# A helical minibinder on the strands of an Actinomycetota regulatory protein

The starting design was an 86-residue helical minibinder that rested its second helix and a separate loop against the strands of a regulatory protein from Actinomycetota. The target sequence may represent just one domain of that protein. All structures and binding outcomes described here were computed, and none came from an experiment.

Target sequence: MVEADVHKVRTFIRKEAVVRLPINTQNMQFIVATLPEAVIDFESKQPRIDSDGQPISAVGLIALGADGAEILSVKVAGQPKGLTQGSLVKVTGLLATTWQMGDRHGVSFRAEGIEPLNPPRTASAA

Starting design: SAEADREARAFRERARGMSGLPLTYSILTFIARQARKAGDKPYDPFSPEDEALWERLRARGMRVPRSILRRIPRAIKRAIYEVLSR

In silico complex, binder last:
């Protein structure tokens, strides 16, 4: 539709331009603020699933860095185990993704893994 | 709401005597839990009171997105502001 294309793009509600920013976590510490909860897709009312068929969880973290503390909601595939509120975790593959939908914009966070930093010394599963 | 008022009072009691990093952790955990409880509730406009709290948090090294702060019940925002004003 040529006319729709020349009209203001703001009349089309679509997710635009995504900037992917890997975050260096070497000088950061992470503390669990809220335990993992399944992410429910608003439209389908079903758990959001990753490419491997695992549900996606959201974990509330406090990121402690040189410039202070920040609250993050971080998505991760599966359901991280062994997390307790107030405990330190190791965050691997932390990625910030910018998004825009109409006049709204923001940053979402995901991680490849969230694990207890000092897990209890149990015999490893292997 | 009555639940928010109860939680606000409880937070004031828990924060009594706290300072430094323990207080920072307590505030951020409280905010994170309250924002999760609020879920997808409609946002109110960001009020001057919200802006004042946001600035106070930032001055203390706490970075809380405005979208998260907007979800927090007013009674809880007041409790946090009062604790930060000690």
């Amino acid at each position: 539709m040529v006319e729709a294309d020349v009209h203001k793009v703001r009349t089309f509600i679509r997710k635009e331009a995504v900037v992917r920013l890997p975050i260096n976590t070497q000088n950061m510490q992470f503390i669990v603020a809220t335990l993992p909860e399944a992410v429910i897709d608003f439209e389908s009312k079903q758990p959001r699933i990753d490419s491997d068929g695992q549900p996606i969880s959201a974990v509330g973290l406090i990121a402690l860095g040189a410039d202070g503390a920040e609250i993050l909601s971080v998505k991760v595939a599966g359901q991280p185990k062994g997390l307790t509120q107030g405990s330190l975790v190791k965050v691997t593959g932390l990625l910030a993704t910018t998004w825009q939908m109409g006049d709204r914009h923001g940053v979402s966070f995901r991680a490849e893994g969230i694990e207890p930093l000092n897990p209890p010394r149990t015999a490893s599963a292997a | 709401s009555a639940e928010a008022d109860r939680e606000a009072r409880a937070f004031r009691e828990r924060a009594r005597g706290m300072s430094g990093l323990p207080l920072t952790y307590s505030i951020l955990t409280f905010i994170a839990r309250q924002a999760r409880k609020a879920g997808d509730k409609p946002y109110d406009p960001f009020s001057p009171e919200d802006e004042a709290l946001w600035e106070r948090l930032r001055a203390r090294g706490m970075r809380v997105p405005r979208s998260i702060l907007r979800r927090i019940p007013r009674a809880i925002k007041r409790a946090i502001y009062e604790v930060l004003s000690r």

Along the binder's helix 2, Tyr25 lay against target Ile31, Ile62 and Gly86, and hydrogen-bonded to the backbone of that glycine. Binder Leu28 sat among target Ile62, Ala69 and Ile71, while binder Ile31 and Ala32 also met Ile71. Farther along, binder Arg36 made polar contacts around target Thr34 and Glu37. In the loop, binder Gly61 and Arg63 formed backbone hydrogen bonds with target Ala69, and Arg63 leaned against target Glu70.

Each trial was compared with the parent sequence, meaning the best design up to that point. Mutated positions always belong to the binder.

## The loops and the rim of the interface

Trial 1 introduced Lys41→Asn, and predicted affinity was higher. Neither side chain at this loop position held a steady contact with the target. Elsewhere, binder Val64 came to rest against target Ile71, so the benefit may have come indirectly, through a small change in how the binder sat. This variant became the parent sequence.

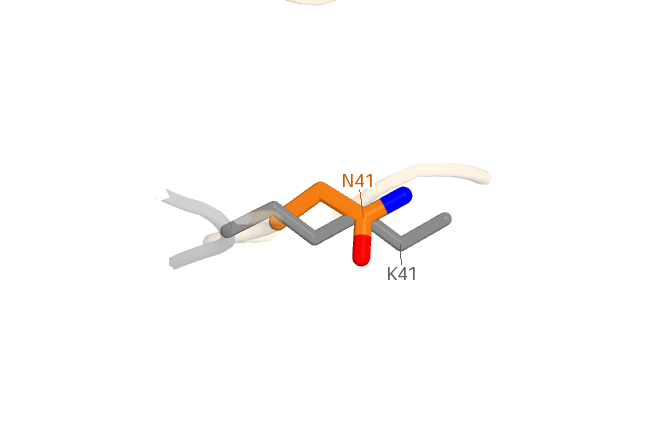
Lys41→Asn, with no target residue near enough to draw, in the close-up colours of gray for the old side chain, orange for the new and blue for the target. These views use one predicted model apiece and draw its polar contacts as dashes; the text goes by what most predictions agree on, which may be fewer bonds.

In trial 2, Asp40→Ala and Met62→Phe were predicted to weaken binding greatly. Asp40 had only grazed target Phe42, and Met62 had only grazed target Ala69. The variant could not be placed reliably on the target. Position 62 lies between the two loop residues that bonded to the target's backbone, so a rigid aromatic ring might have disturbed that pairing, although removing the aspartate could also have been responsible. Both mutations were dropped.

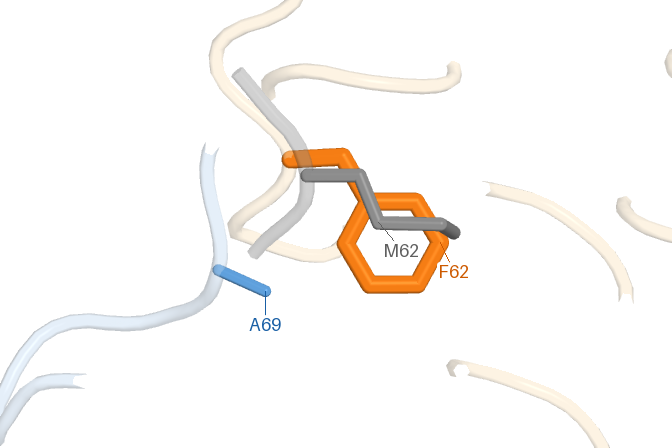
Met62→Phe beside target Ala69, with the variant superimposed on the parent's pose.

Trial 3 combined Gln34→Ala, Ser47→Gly and Trp54→Tyr, and the modelled interaction got weaker. These positions, in helix 2, a loop and helix 3 respectively, had no lasting contact with the target before or after. The contacts therefore offered no explanation, though a more flexible loop or a smaller aromatic group might have loosened the binder's own fold. The parent sequence was kept.

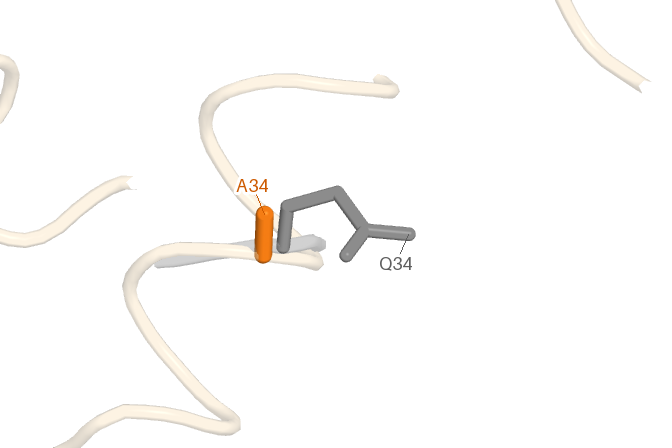
Gln34→Ala, with no target residue close enough to be shown.

## Along helix 2

With Leu21→Asp and Thr24→Ser, trial 4 gave a much lower predicted affinity. Leu21 had made no steady contact, Thr24 had just brushed target Ala69, and the variant had no dependable binding pose. Both mutations removed nonpolar surface near the start of helix 2, and aspartate added a charge near a hydrophobic part of the target. Either change could plausibly have unsettled the site, and neither was retained.

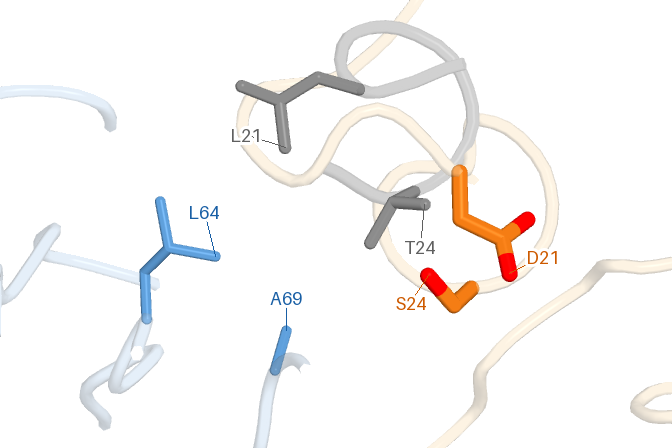
Leu21→Asp and Thr24→Ser near target Leu64 and Ala69, with the variant overlaid on the parent's pose.

Trial 5 paired Arg33→Glu with Arg66→Pro and was expected to enhance affinity. Arg33 had lain against target Thr34, whereas Glu33 formed a hydrogen bond with target Gln85, whose amide is a natural partner for a carboxylate. Position 66, in helix 4, stayed clear of the target, and binder Ala32 lost its contact with target Ile71. The new hydrogen bond may have helped, but its effect could not be separated from that of the proline. Both mutations entered the parent sequence.

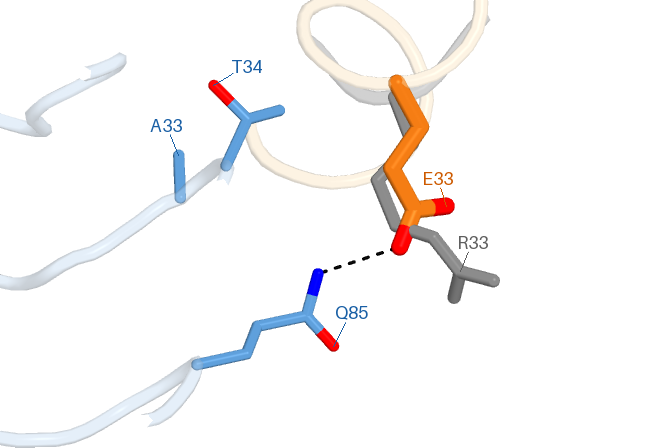
Arg33→Glu with target Ala33, Thr34 and Gln85.

The single mutation Arg36→Val, in trial 6, made the modelled interaction far weaker. Arg36 had hydrogen-bonded to target Thr34 and to the backbones of Leu35 and Ala58, formed a salt bridge with Glu37, and lain against both Thr34 and Glu37. With valine, no trustworthy pose emerged. A short hydrocarbon side chain has none of arginine's reach, charge or hydrogen-bond donors, which suggests that this network anchored the helix. Arg36 stayed.

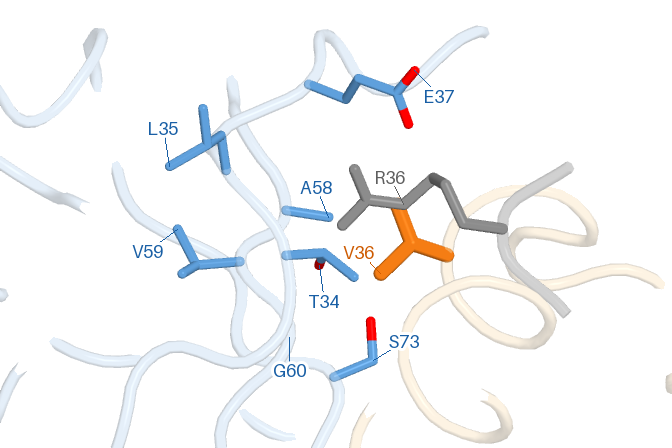
Arg36→Val among target Thr34, Leu35, Glu37, Ala58, Val59, Gly60 and Ser73.

Trial 7 brought in Thr29→Ile, Ile68→Tyr and Ala75→Ser, and predicted affinity rose. Ile29 kept the threonine's contact with target Gln85 and also reached target Ala33. In helix 4, Tyr68 settled against target Ile71, which Ile68 had only skimmed, while position 75 in helix 5 remained out of contact. Binder Ala32 regained target Ile71, and binder Arg70 no longer sat close to the like-charged target Arg104. Fuller packing and less repulsion were both possible explanations, with no single mutation isolated. All three were carried forward.

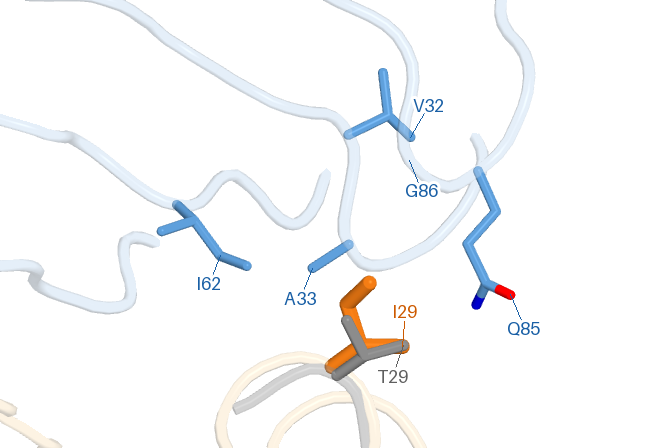
Thr29→Ile with target Val32, Ala33, Ile62, Gln85 and Gly86.

Trial 8 made Tyr25→Ile and Pro65→Ala, a pair predicted to strengthen binding. In the parent sequence, Tyr25 lay against target Ile31 and Leu64, and the smaller isoleucine kept only Ile31. Ala65 gave up the proline's faint touch on target Ile71. Because contacts were lost, they did not account for the gain. An aliphatic side chain may have fitted this nonpolar patch more easily, or the loop may have relaxed without its proline. The variant became the new parent sequence.

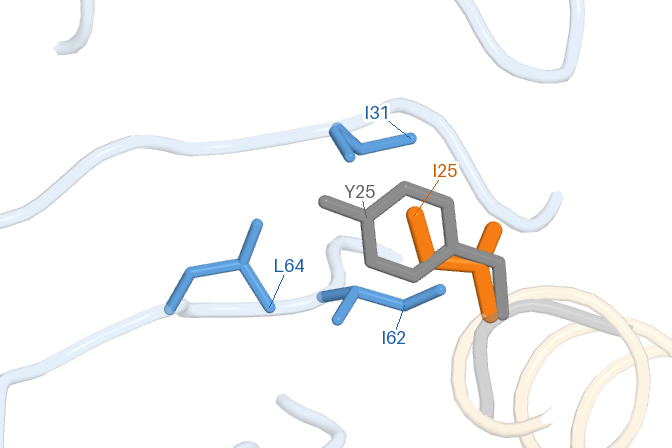
Tyr25→Ile facing target Ile31, Ile62 and Leu64.

## Around the central hydrophobic patch

In trial 9, Ile29→Thr and Tyr68→Thr left predicted affinity about the same. Thr29 reached target Ala33 and Gln85 just as isoleucine had. Thr68 lost the contact with target Ile71, and binder Arg63 lost a backbone hydrogen bond that it had by then formed with the same residue. Neither large side chain from trial 7 thus appeared essential in this background. The parent sequence was unchanged.

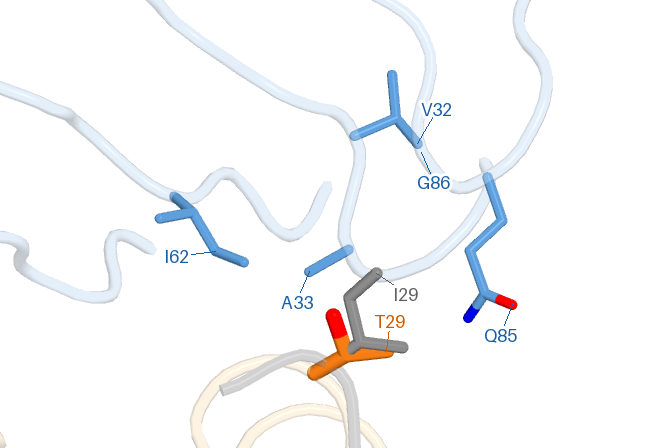
Ile29→Thr with target Val32, Ala33, Ile62, Gln85 and Gly86.

Trial 10 tested Thr24→Val, with no clear change in the modelled interaction. Valine has nearly the shape of threonine, and it brushed target Ala69 just as lightly. Binder Glu33 picked up a contact with target Thr34. The hydroxyl at position 24 seemed to contribute little, and the mutation was not adopted.

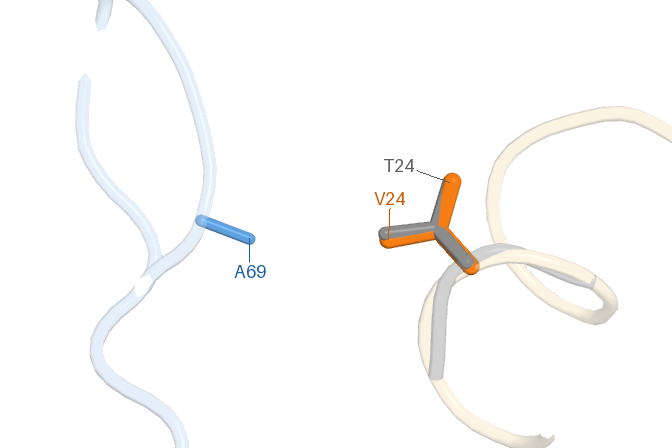
Thr24→Val next to target Ala69.

Trial 11 restored two starting residues through Ile25→Tyr and Glu33→Arg, and predicted affinity was lower. Tyr25 again met target Leu64 as well as Ile31, while Arg33 lay against target Thr34 and still hydrogen-bonded to Gln85. A longer set of contacts was therefore no guarantee of improvement, and the bond to Gln85 could not alone explain any advantage of glutamate. The result agreed with trials 5 and 8 without showing which position mattered more. Ile25 and Glu33 remained.

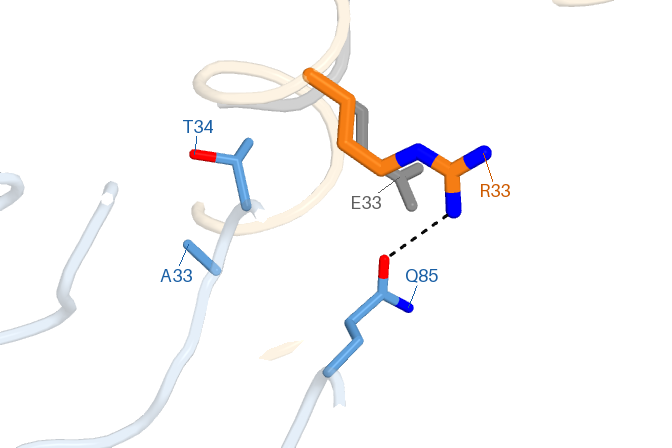
Glu33→Arg beside target Ala33, Thr34 and Gln85.

Tyr68→Leu, in trial 12, was expected to leave affinity essentially unchanged. Leucine took over the contact with target Ile71, although binder Val64 lost its own contact there and binder Arg63 lost its backbone bond to that residue. Together with trial 9, this suggested that position 68 did not need an aromatic ring. The parent sequence kept its tyrosine.

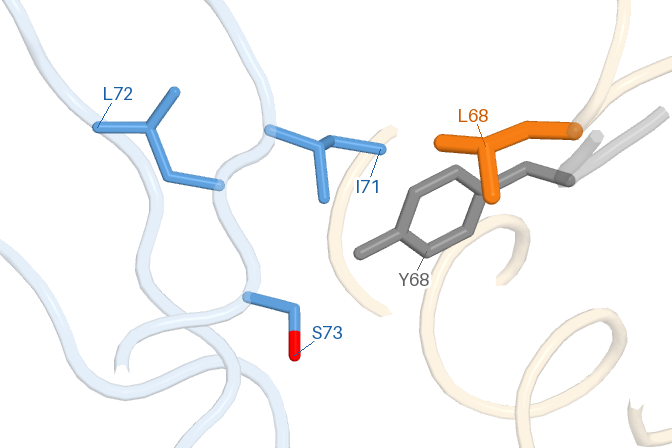
Tyr68→Leu near target Ile71, Leu72 and Ser73.

## The strand edge and its surroundings

Trial 13 joined Leu28→Tyr with Gly61→Val, and predicted affinity fell sharply. Leu28 had nestled among target Ile62, Ala69 and Ile71, and Gly61 had bonded to the backbone of Ala69. The variant's position on the target was left uncertain. Tyrosine may have been too bulky for the leucine's niche, or branched valine may have prevented a loop conformation open to glycine. Both mutations were discarded.

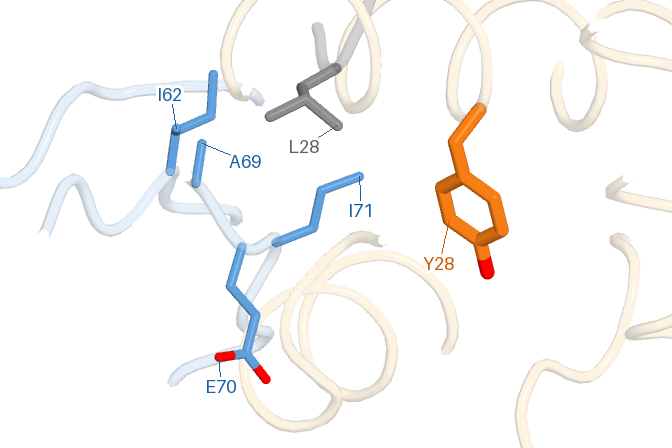
Leu28→Tyr against target Ile62, Ala69, Glu70 and Ile71, with the variant placed on the parent's pose.

For trial 14, Met62→Gln and Arg63→Glu were expected to reduce affinity greatly. Gln62 grazed target Ala69 as methionine had. Glu63 kept the backbone bond to Ala69 and the contact with target Glu70 but lost the bond to Ile71, while binder Ile29 gained a contact with target Ile62. That same bond had disappeared harmlessly in trials 9 and 12, so a likelier cause was the new negative charge near target Glu70 and Asp67. Loss of Met62, shared with trial 2, could also have contributed. The parent sequence stood.

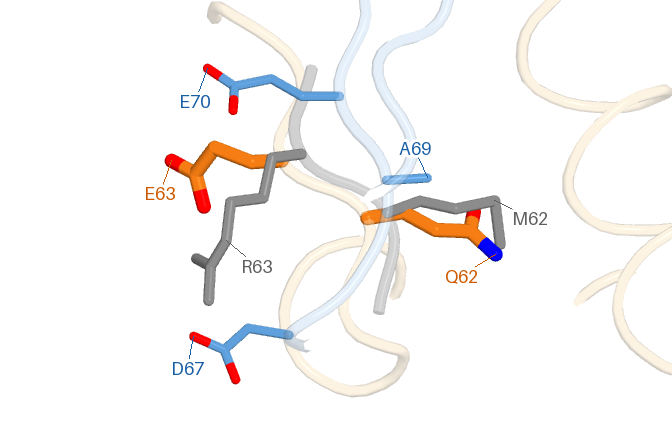
Arg63→Glu and Met62→Gln alongside target Asp67, Ala69 and Glu70.

Trial 15 combined Leu21→Phe and Tyr43→Ile, and the modelled interaction held about level. Phe21 rested on target Leu64, which leucine had scarcely reached, and position 43 stayed out of contact. Binder Ile25 gained target Ile62, but binder Leu28 lost Ala69, and binder Arg63 lost both its contact with Glu70 and its bond to Ile71. The gains and losses may have offset each other. Neither mutation was kept.

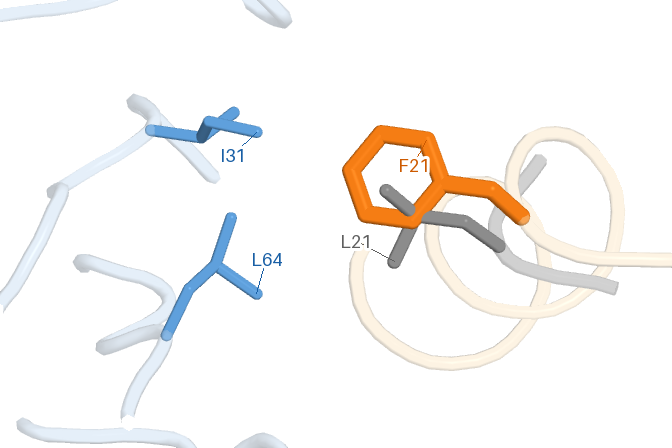
Leu21→Phe with target Ile31 and Leu64.

In trial 16, Tyr43→Asp made little difference to predicted affinity. Neither residue at this loop position engaged the target steadily, although binder Pro42 came against target Arg104 and binder Glu33 against target Thr34. The aspartate formed no salt bridge with Arg104, so its charge apparently went unused. The parent sequence stayed as it was.

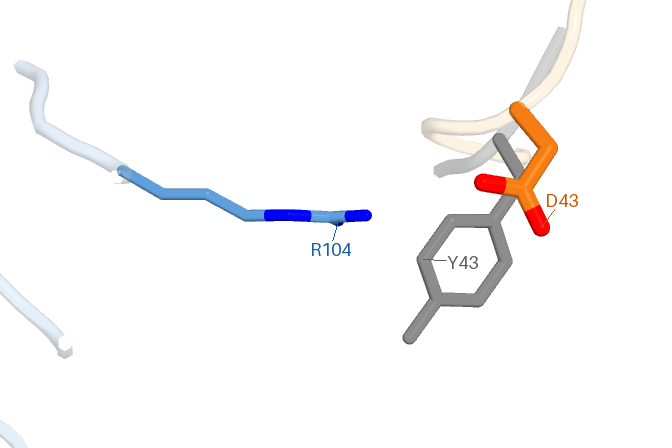
Tyr43→Asp near target Arg104.

Trial 17 made the single mutation Leu28→Val, which was predicted to weaken binding severely. Valine still touched target Ile62 and Ile71 but no longer reached Ala69. Binder Ile29 gained a contact with target Ile62, and binder Arg63 lost its bond to Ile71. Trial 15 had tolerated the same losses, so the contacts alone did not explain the drop. The shorter side chain probably underfilled the hydrophobic niche, and valine is also less suited to a helix than leucine. Leu28 was retained.

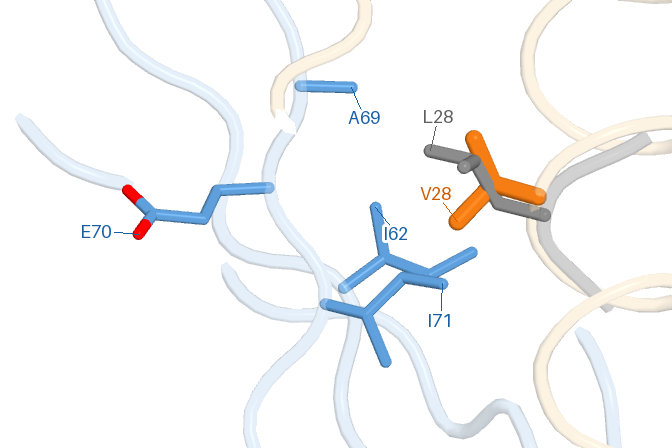
Leu28→Val among target Ile62, Ala69, Glu70 and Ile71.

## The whole interface

The best design overall came from trial 8. It carried Tyr25→Ile, Thr29→Ile, Arg33→Glu, Lys41→Asn, Pro65→Ala, Arg66→Pro, Ile68→Tyr and Ala75→Ser. Its predicted affinity was far higher than that of the starting design, and its interface was modelled with confidence.

Final design: SAEADREARAFRERARGMSGLPLTISILIFIAEQARKAGDNPYDPFSPEDEALWERLRARGMRVAPSYLRRIPRSIKRAIYEVLSR

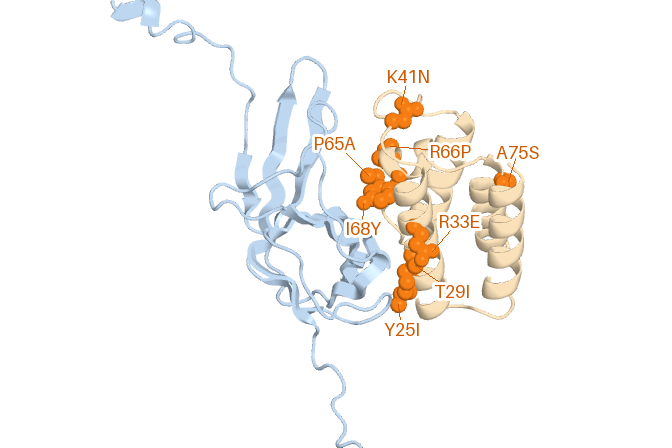
The final complex, with the target in pale blue, the binder in pale orange and the side chains that differ from the start as orange spheres.

The predictions favored a binder anchored by Leu28 and Arg36, the two positions where a single mutation caused a large loss. Position 28 called for a hydrophobic side chain of leucine's size between target Ile62, Ala69 and Ile71. Position 36 called for a long, positive hydrogen-bond donor facing target Thr34, Glu37 and the nearby backbone. Around these anchors, binder Ile31, Ala32 and Val64 covered target Ile71, and binder Gly61 and Arg63 paired with the backbone of the target strand.

Binder Ile25 against target Ile31 and binder Glu33 toward target Gln85 were favored as a pair, while binder positions 29, 43 and 68 tolerated varied side chains. The clearest changes to avoid were shortening Leu28 and stripping position 36 of its polar reach. On the less certain evidence of combined mutations, the predictions also disfavored added bulk at binder positions 28 and 61, replacement of Met62, and acidic residues at positions 21 and 63.